# Mutating a minibinder against a DUF35 protein

The target is a DUF35 domain-containing protein from Pseudomonadota.

Target sequence: MNSHSIGNGAMPTLTMAGTRPYPPTLSLFTAEFWRALGTGRFQTTHCPQCDRLSFPPKPFCPHCWHRSVQWREILPRGVIYSATTVHAAPKVFRTEAPYQVCIVDLHAGLRIATRLLDDTPTAQALGRKVELAVLAYEDGPLFAARLIPQT

Starting binder: MEEEIEDVIYLMMQILDFEGIDFEIESIEIKRSENPDIIIYRLTVKGKNKKGYEEYIIDIYFKKN

Structure prediction before any mutation:
Amino acid sequence: MNSHSIGNGAMPTLTMAGTRPYPPTLSLFTAEFWRALGTGRFQTTHCPQCDRLSFPPKPFCPHCWHRSVQWREILPRGVIYSATTVHAAPKVFRTEAPYQVCIVDLHAGLRIATRLLDDTPTAQALGRKVELAVLAYEDGPLFAARLIPQT
Amino acid sequence: MEEEIEDVIYLMMQILDFEGIDFEIESIEIKRSENPDIIIYRLTVKGKNKKGYEEYIIDIYFKKN
């Protein structure tokens, strides 16, 4: 069955056990991002002066220092620009969760860093299409990227 | 060139900090890749996680332009 539904831009949500392993530092301004993420929407700030998006969201434009920004929902899909493997040094690490991180060029014109959920060899992730997904924990959401099948 | 890797390092550091890891870069080196279209930067990072201080090895992969 073809996916004819584009939906309302809602991100897929994955239910996670427990609480967030790395809860964010909250601020009054960034609370809007986390609220929207909890409803499956990726919002960040857009500068009306230079027409750029920014992430993480700030109450000013970090590109041109304009003092007013607008919240904008963006399409949570893009292409992996760079991929990273975080290795454990042999005897000093006991962490079981391997970390792949990627830099994604979102189609909306925003470059972000995020976890990559897929267990793909790092070199093979370069240039792959991804979508962002919500990781719904008991104490709030996080987000991560997952590969879109090439077929 | 060097600005691109600095931007990527900055973004990667934000992710690690976002996850509660306090870290410091100890070294950066270039690794050869089997694929000639890919360049790999290896960072040695000293970080503090919930279990104490640990060293991390981070390989950052790029396609050459």
């Amino acid at each position: 069955m073809n996916s004819h539904s584009i939906g309302n831009g809602a991100m897929p949500t994955l239910t996670m056990a427990g609480t967030r392993p790395y809860p964010p530092t909250l601020s009054l301004f960034t609370a809007e991002f986390w609220r929207a993420l909890g409803t499956g929407r990726f919002q960040t700030t857009h500068c009306p002066q230079c027409d750029r998006l920014s992430f993480p969201p700030k109450p000013f434009c970090p590109h041109c220092w304009h003092r007013s920004v607008q919240w904008r929902e963006i399409l949570p899909r893009g292409v992996i620009y760079s991929a990273t493997t975080v290795h454990a040094a042999p005897k000093v690490f006991r962490t079981e969760a391997p970390y792949q991180v990627c830099i994604v060029d979102l189609h909306a014109g925003l470059r972000i860093a995020t976890r990559l959920l897929d267990d793909t060899p790092t070199a093979q992730a370069l240039g792959r299409k991804v979508e962002l997904a919500v990781l719904a924990y008991e104490d709030g959401p996080l987000f991560a990227a997952r590969l879109i099948p090439q077929t | 060139m060097e600005e691109e890797i600095e931007d990527v390092i900055y973004l990667m550091m934000q992710i690690l900090d976002f996850e509660g890891i306090d870290f410091e870069i100890e070294s950066i080196e270039i690794k050869r890749s089997e694929n000639p279209d890919i360049i790999i930067y290896r960072l040695t990072v000293k970080g503090k996680n919930k279990k104490g201080y640990e060293e991390y090895i981070i390989d950052i992969y790029f396609k050459k332009n």

All structures and binding effects here come from prediction, not laboratory tests.

## Design 1

Problem: Does E19F, in the binder's helix, hurt binding?

Solution: No, predicted binding is essentially unchanged. The binder's Glu19 touches target Tyr22 and forms a salt bridge with Arg115, whereas phenylalanine meets target Trp34. The new hydrophobic contact may simply offset what is lost. The starting binder stays.

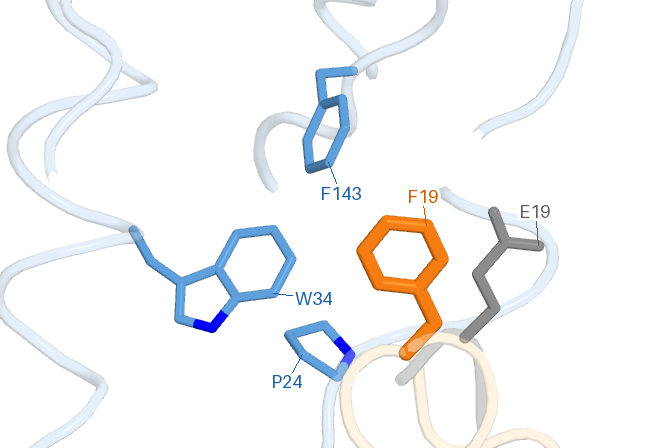
E19F near target Pro24, Trp34 and Phe143, with the old side chain gray, the new one orange and target residues blue. Only one of the repeated predictions is pictured each time, with dashes for its possible hydrogen bonds; the description keeps to bonds found in a majority of the models.

## Design 2

Problem: With I57N, in the binder's third strand, is binding tightened or loosened?

Solution: Seemingly neither, the prediction says. Like isoleucine, asparagine rests against target His87 and pairs with it backbone to backbone. That bond needs no particular side chain, which may explain the tolerance. The mutation is not kept.

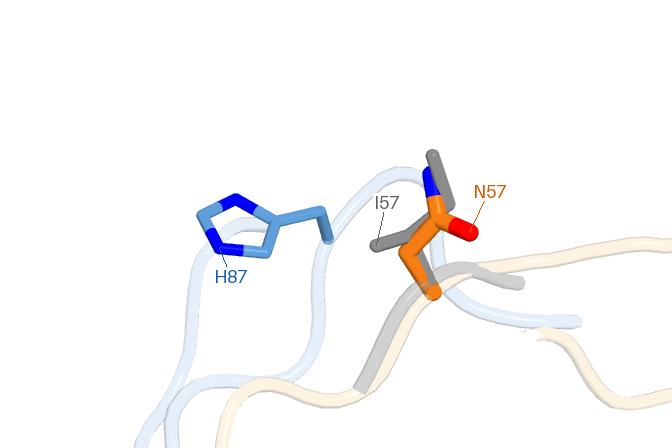
I57N beside target His87.

## Design 3

Problem: Are F18M, R42A and Y61Q together bad news for binding?

Solution: Yes, predicted binding suffers. Beforehand, the binder's Phe18 contacts target Trp34, Arg42 grazes His87, and Tyr61 lies against Ala83, Thr122, Ala123 and Leu126. Losing that tyrosine ring could be costly, but the mutant cannot be placed reliably, so the cause stays open.

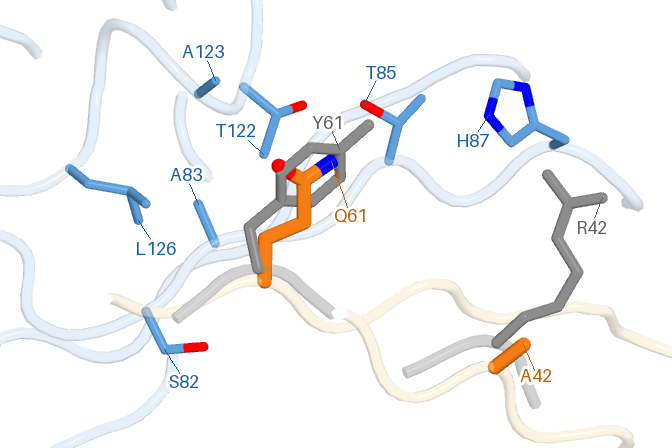
Y61Q and R42A with target Ala83, His87, Thr122 and Leu126.

## Design 4

Problem: How would you characterise the effect of E2H, L11Y, F18M and E19F?

Solution: Favourable: predicted binding improves, and all four mutations carry forward. The binder's Met18 keeps phenylalanine's contact with target Trp34, adds Phe33, Phe55 and Pro56, and forms a backbone hydrogen bond with Thr25. Phe19 gives up the salt bridge but nestles among target Tyr22, Pro23, Pro24, Trp34 and Leu142. Tyr11 keeps leucine's contact with target Arg111 but loses Ile103, and position 2 remains uninvolved.

Since E19F alone is neutral, flexible Met18 may help the ring settle into this hydrophobic patch, though no mutation can claim the credit.

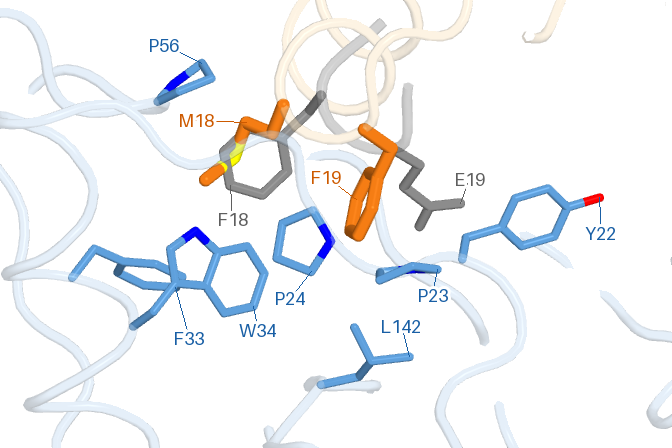
F18M and E19F among target Tyr22, Pro23, Pro24, Phe33, Trp34 and Pro56.

## Design 5

Problem: Will Y56I, I57F, Y61W and K63W let the binder engage the target more strongly?

Solution: No, far less strongly in the prediction. These third-strand positions previously meet target Ala89 and Pro90, His87, the patch around Ala123, and Leu126, respectively. Bulkier rings might crowd the pairing strand, but there is no trustworthy complex to check.

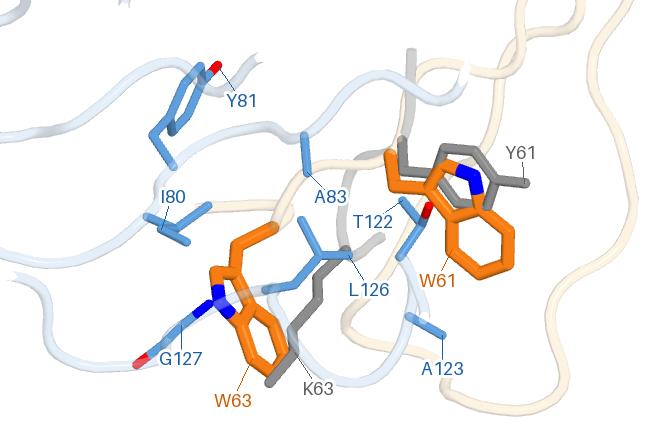
Y61W and K63W near target Tyr81, Ala83, Ala123 and Leu126.

## Design 6

Problem: Would I57G, D59G and Y61R make the binder better?

Solution: Probably not; it looks far worse in the prediction, with no dependable placement. The original residues form backbone bonds with target His87, Thr85 and Ala83. Glycines may make this strand too floppy, while arginine brings charge to a largely nonpolar patch.

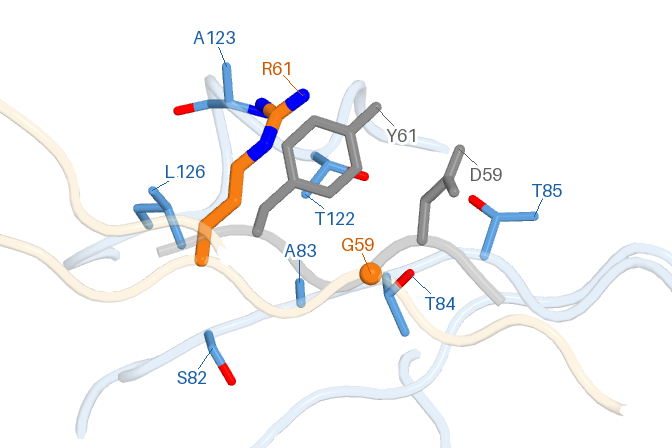
Y61R and D59G near target Ala83, Thr85, Thr122 and Leu126.

## Design 7

Problem: Do I15L, E54D and I60N hurt binding?

Solution: No, predicted binding barely moves. The binder's Leu15 keeps target Ala113 while trading Phe55 for Val101, and Asp54 meets Val92 where glutamate brushed Pro90. Asn60 replaces a nonpolar contact with target Thr84 with a hydrogen bond. These look like even exchanges, and none is kept.

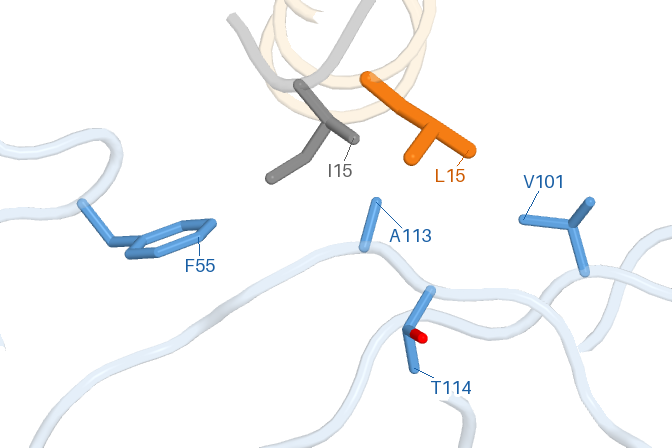
I15L among target Phe55, Val101, Ala113 and Thr114.

## Design 8

Problem: With V8Q, I38G and I57P, is binding tightened or loosened?

Solution: Loosened, by the look of the prediction, which leaves the binder's position uncertain. The mutations remove hydrophobic side chains facing target Ile103 (Val8) and Ala123 and Leu126 (Ile38). Proline also lacks a backbone NH, so it could disrupt pairing with target His87.

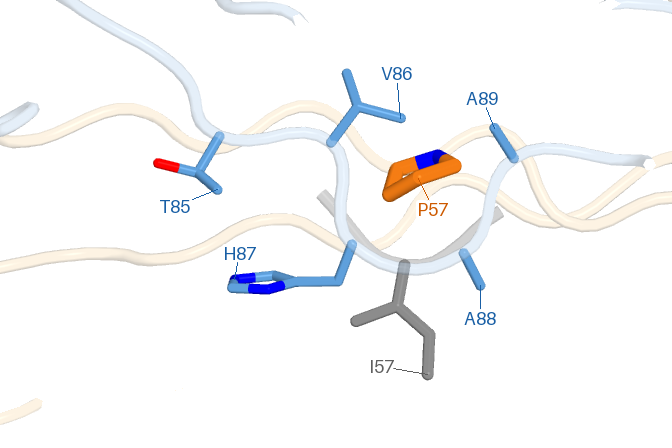
I57P beside target Val86, His87 and Ala88, overlaid on the earlier complex.

## Design 9

Problem: Is I15Y, in the binder's helix, bad news for binding?

Solution: No, good news: predicted binding rises. Isoleucine contacts target Phe55 and Ala113, while tyrosine spans Ala113, Thr114 and Phe143. The binder's Met18 also shifts from target Trp34 to Phe143. The broader ring plausibly covers this surface more fully, and I15Y joins the best design so far.

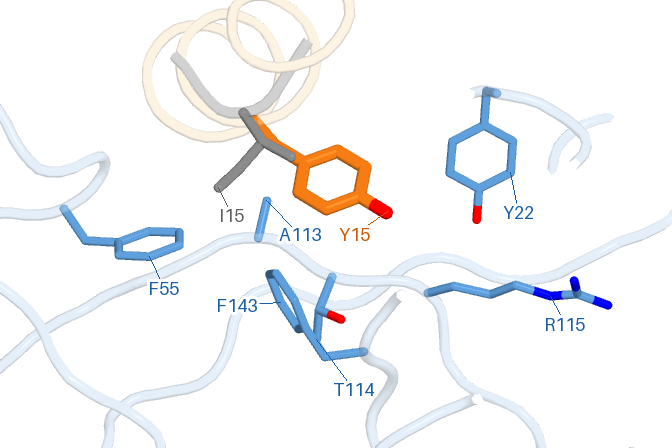
I15Y among target Phe55, Ala113, Thr114 and Phe143.

## Design 10

Problem: How would you characterise the effect of M12I, Y15M and Y61T?

Solution: Very unfavourable: predicted binding drops sharply. The binder's Thr61 only skims target Ala83 and Thr122, losing tyrosine's backbone bonds and its reach to Ala123 and Leu126. Met15 trades target Phe143 for Val101, and position 12 remains marginal. Removing both tyrosines is the likely problem.

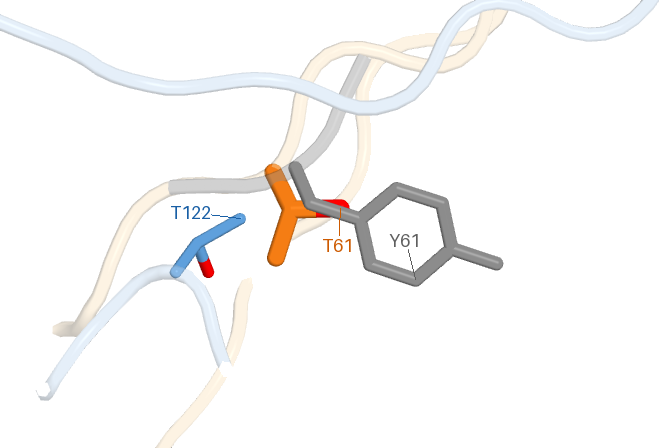
Y61T beside target Thr122.

## Design 11

Problem: Will Y15G, F19N, E54V and F62V let the binder engage more strongly?

Solution: No, far less strongly, and the predicted arrangement is unreliable. The binder loses rings facing target Ala113 (Tyr15), Trp34 (Phe19) and Tyr81 (Phe62), whereas Glu54 had no steady partner. Stripping so much aromatic surface probably undermines both helix and strand contacts.

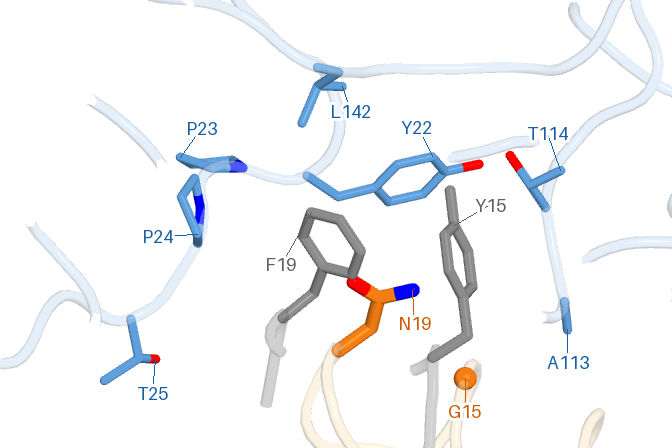
F19N and Y15G near target Tyr22, Pro24, Ala113 and Thr114.

## Design 12

Problem: Would I60R, in the third strand, make the binder better?

Solution: Probably not; it looks far worse in the prediction. Arginine keeps isoleucine's contact with target Thr84, hydrogen-bonds to it and reaches Ile103, but the binder's Tyr61 loses its backbone bond to Ser82. Since asparagine is tolerated in design 7, length or charge seems a likelier culprit than polarity.

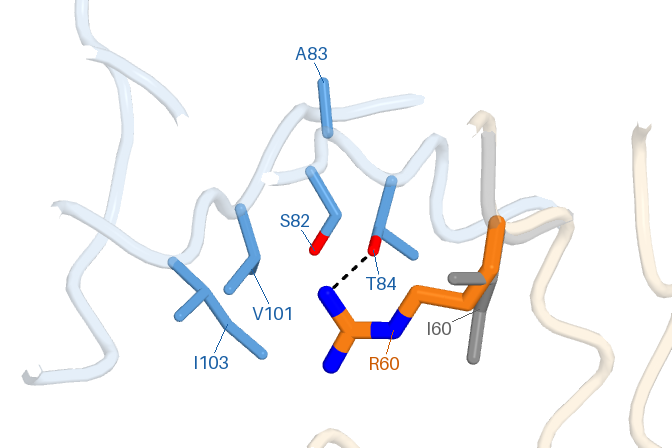
I60R near target Ser82, Thr84 and Ile103.

## Design 13

Problem: Do F19T, K51E, Y56E and I58Y hurt binding?

Solution: Yes, predicted binding suffers badly. The binder's Thr19 touches target Tyr22 and Phe93, abandoning the rest of phenylalanine's patch, and Met18 loses its bond to Thr25. Glu51 gains a salt bridge with target Lys91, Glu56 meets Ala88 and Pro90, and Tyr58 adds Val86. Those gains apparently cannot offset the losses at the helix's end.

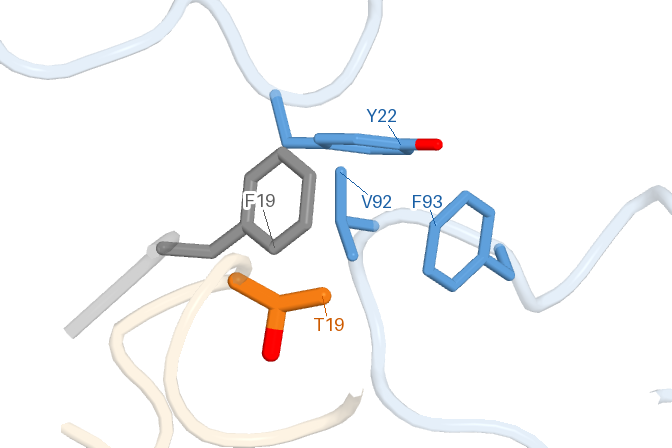
F19T near target Tyr22, Val92 and Phe93.

## Design 14

Problem: With Y11F, M12F, F19E and K46Y, is binding tightened or loosened?

Solution: Greatly loosened, by the look of the prediction. The binder's Phe11 adds target Ile112, Phe12 reaches Val86, and position 46 stays uninvolved. Glu19 retains only target Tyr22, without recovering its original salt bridge, and Met18 again loses Thr25. Suspicion falls on position 19, though it is not isolated.

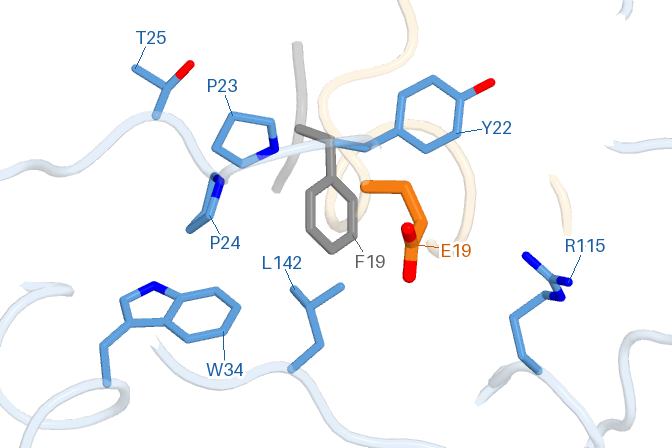
F19E near target Tyr22, Pro24, Trp34 and Arg115.

## Design 15

Problem: Are D59N, Y61M and K63Y bad news for binding?

Solution: Yes, predicted binding suffers. The binder's Asn59 preserves the hydrogen bonds to target Thr85 and His87, and Tyr63 adds one to Leu126's backbone. Met61 keeps its backbone bonds but no longer lies against target Ala83 or Leu126, suggesting it covers this patch less well than tyrosine.

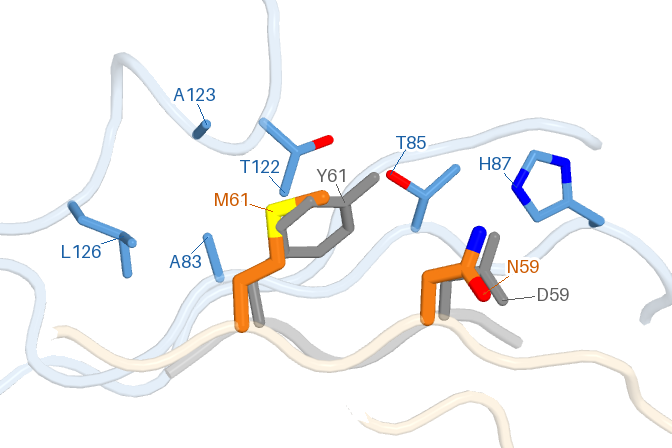
Y61M and D59N near target Ala83, Thr85, His87 and Leu126.

## Design 16

Problem: How would you characterise the effect of M12L, L16F and E55M?

Solution: Favourable: predicted binding improves, and all three carry forward. Where methionine made only glancing contact, the binder's Leu12 sits against target Thr84, Val101 and Ile103. Previously uninvolved, position 16 now brushes target Val86 and Tyr99, while Met55 gains a backbone bond with Ala89. Tyr15 exchanges target Phe143 for Val101 and Arg115. A snugger helix and longer strand pairing could both contribute.

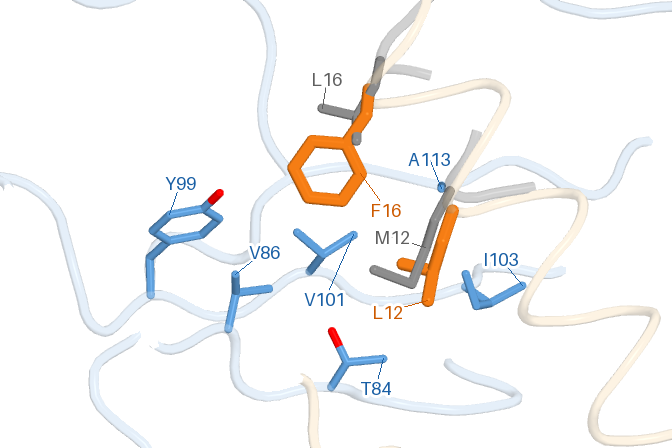
M12L and L16F near target Thr84, Val86, Tyr99, Val101 and Ile103.

## Design 17

Problem: Will F19M let the binder engage more strongly?

Solution: No, less strongly in the prediction. Methionine keeps target Tyr22 but loses Pro23, Pro24 and Trp34, and the binder's Met18 loses its bond to Thr25. This lone mutation suggests that, in this helix, a flat ring suits the site better than a flexible hydrophobic chain.

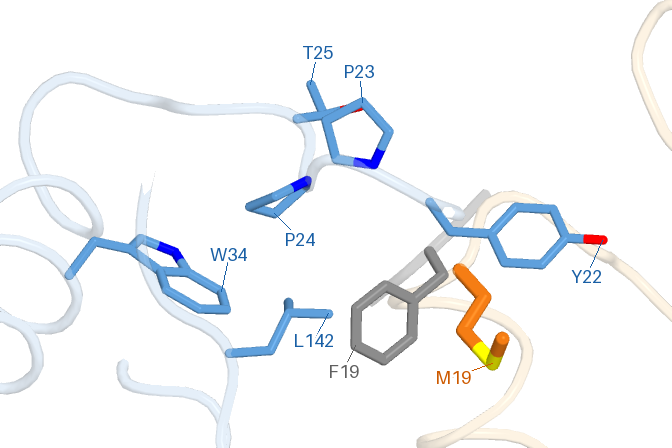
F19M near target Tyr22, Pro23, Pro24 and Trp34.

## What this target wants

The best overall is design 16, carrying E2H, L11Y, M12L, I15Y, L16F, F18M, E19F and E55M. Its interface is confidently modelled, and its predicted binding is far better than the starting binder's.

Final binder: MHEEIEDVIYYLMQYFDMFGIDFEIESIEIKRSENPDIIIYRLTVKGKNKKGYEMYIIDIYFKKN

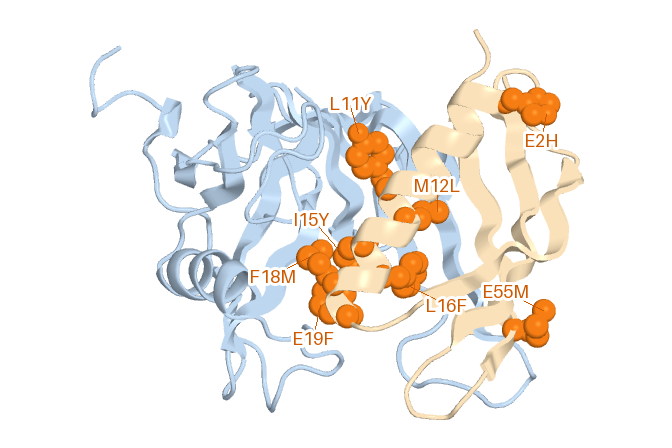
The final complex, with the target pale blue, the binder pale orange and mutated side chains as orange spheres.

On the binder's helix, the predictions favor Tyr15 over target Ala113 and Thr114, and Phe19 against Tyr22, Pro23, Pro24 and Trp34. Single mutations support both, although Phe19 brings no gain by itself in the starting binder. Tyr11, Leu12 and Met18 supply neighbouring hydrophobic contacts, but are adopted only in groups.

Along the binder's third strand, the predictions favor backbone pairing from positions 55, 57, 59 and 61 to target Ala89, His87, Thr85 and Ala83. Position 57 tolerates asparagine. Tyr61 looks worth keeping against target Thr122, Ala123 and Leu126: every design replacing it fares worse, though always with other mutations present.

The predictions argue against arginine at binder position 60 and, less directly, against glycine or proline in the pairing strand and small or polar replacements for Tyr15 and Phe19.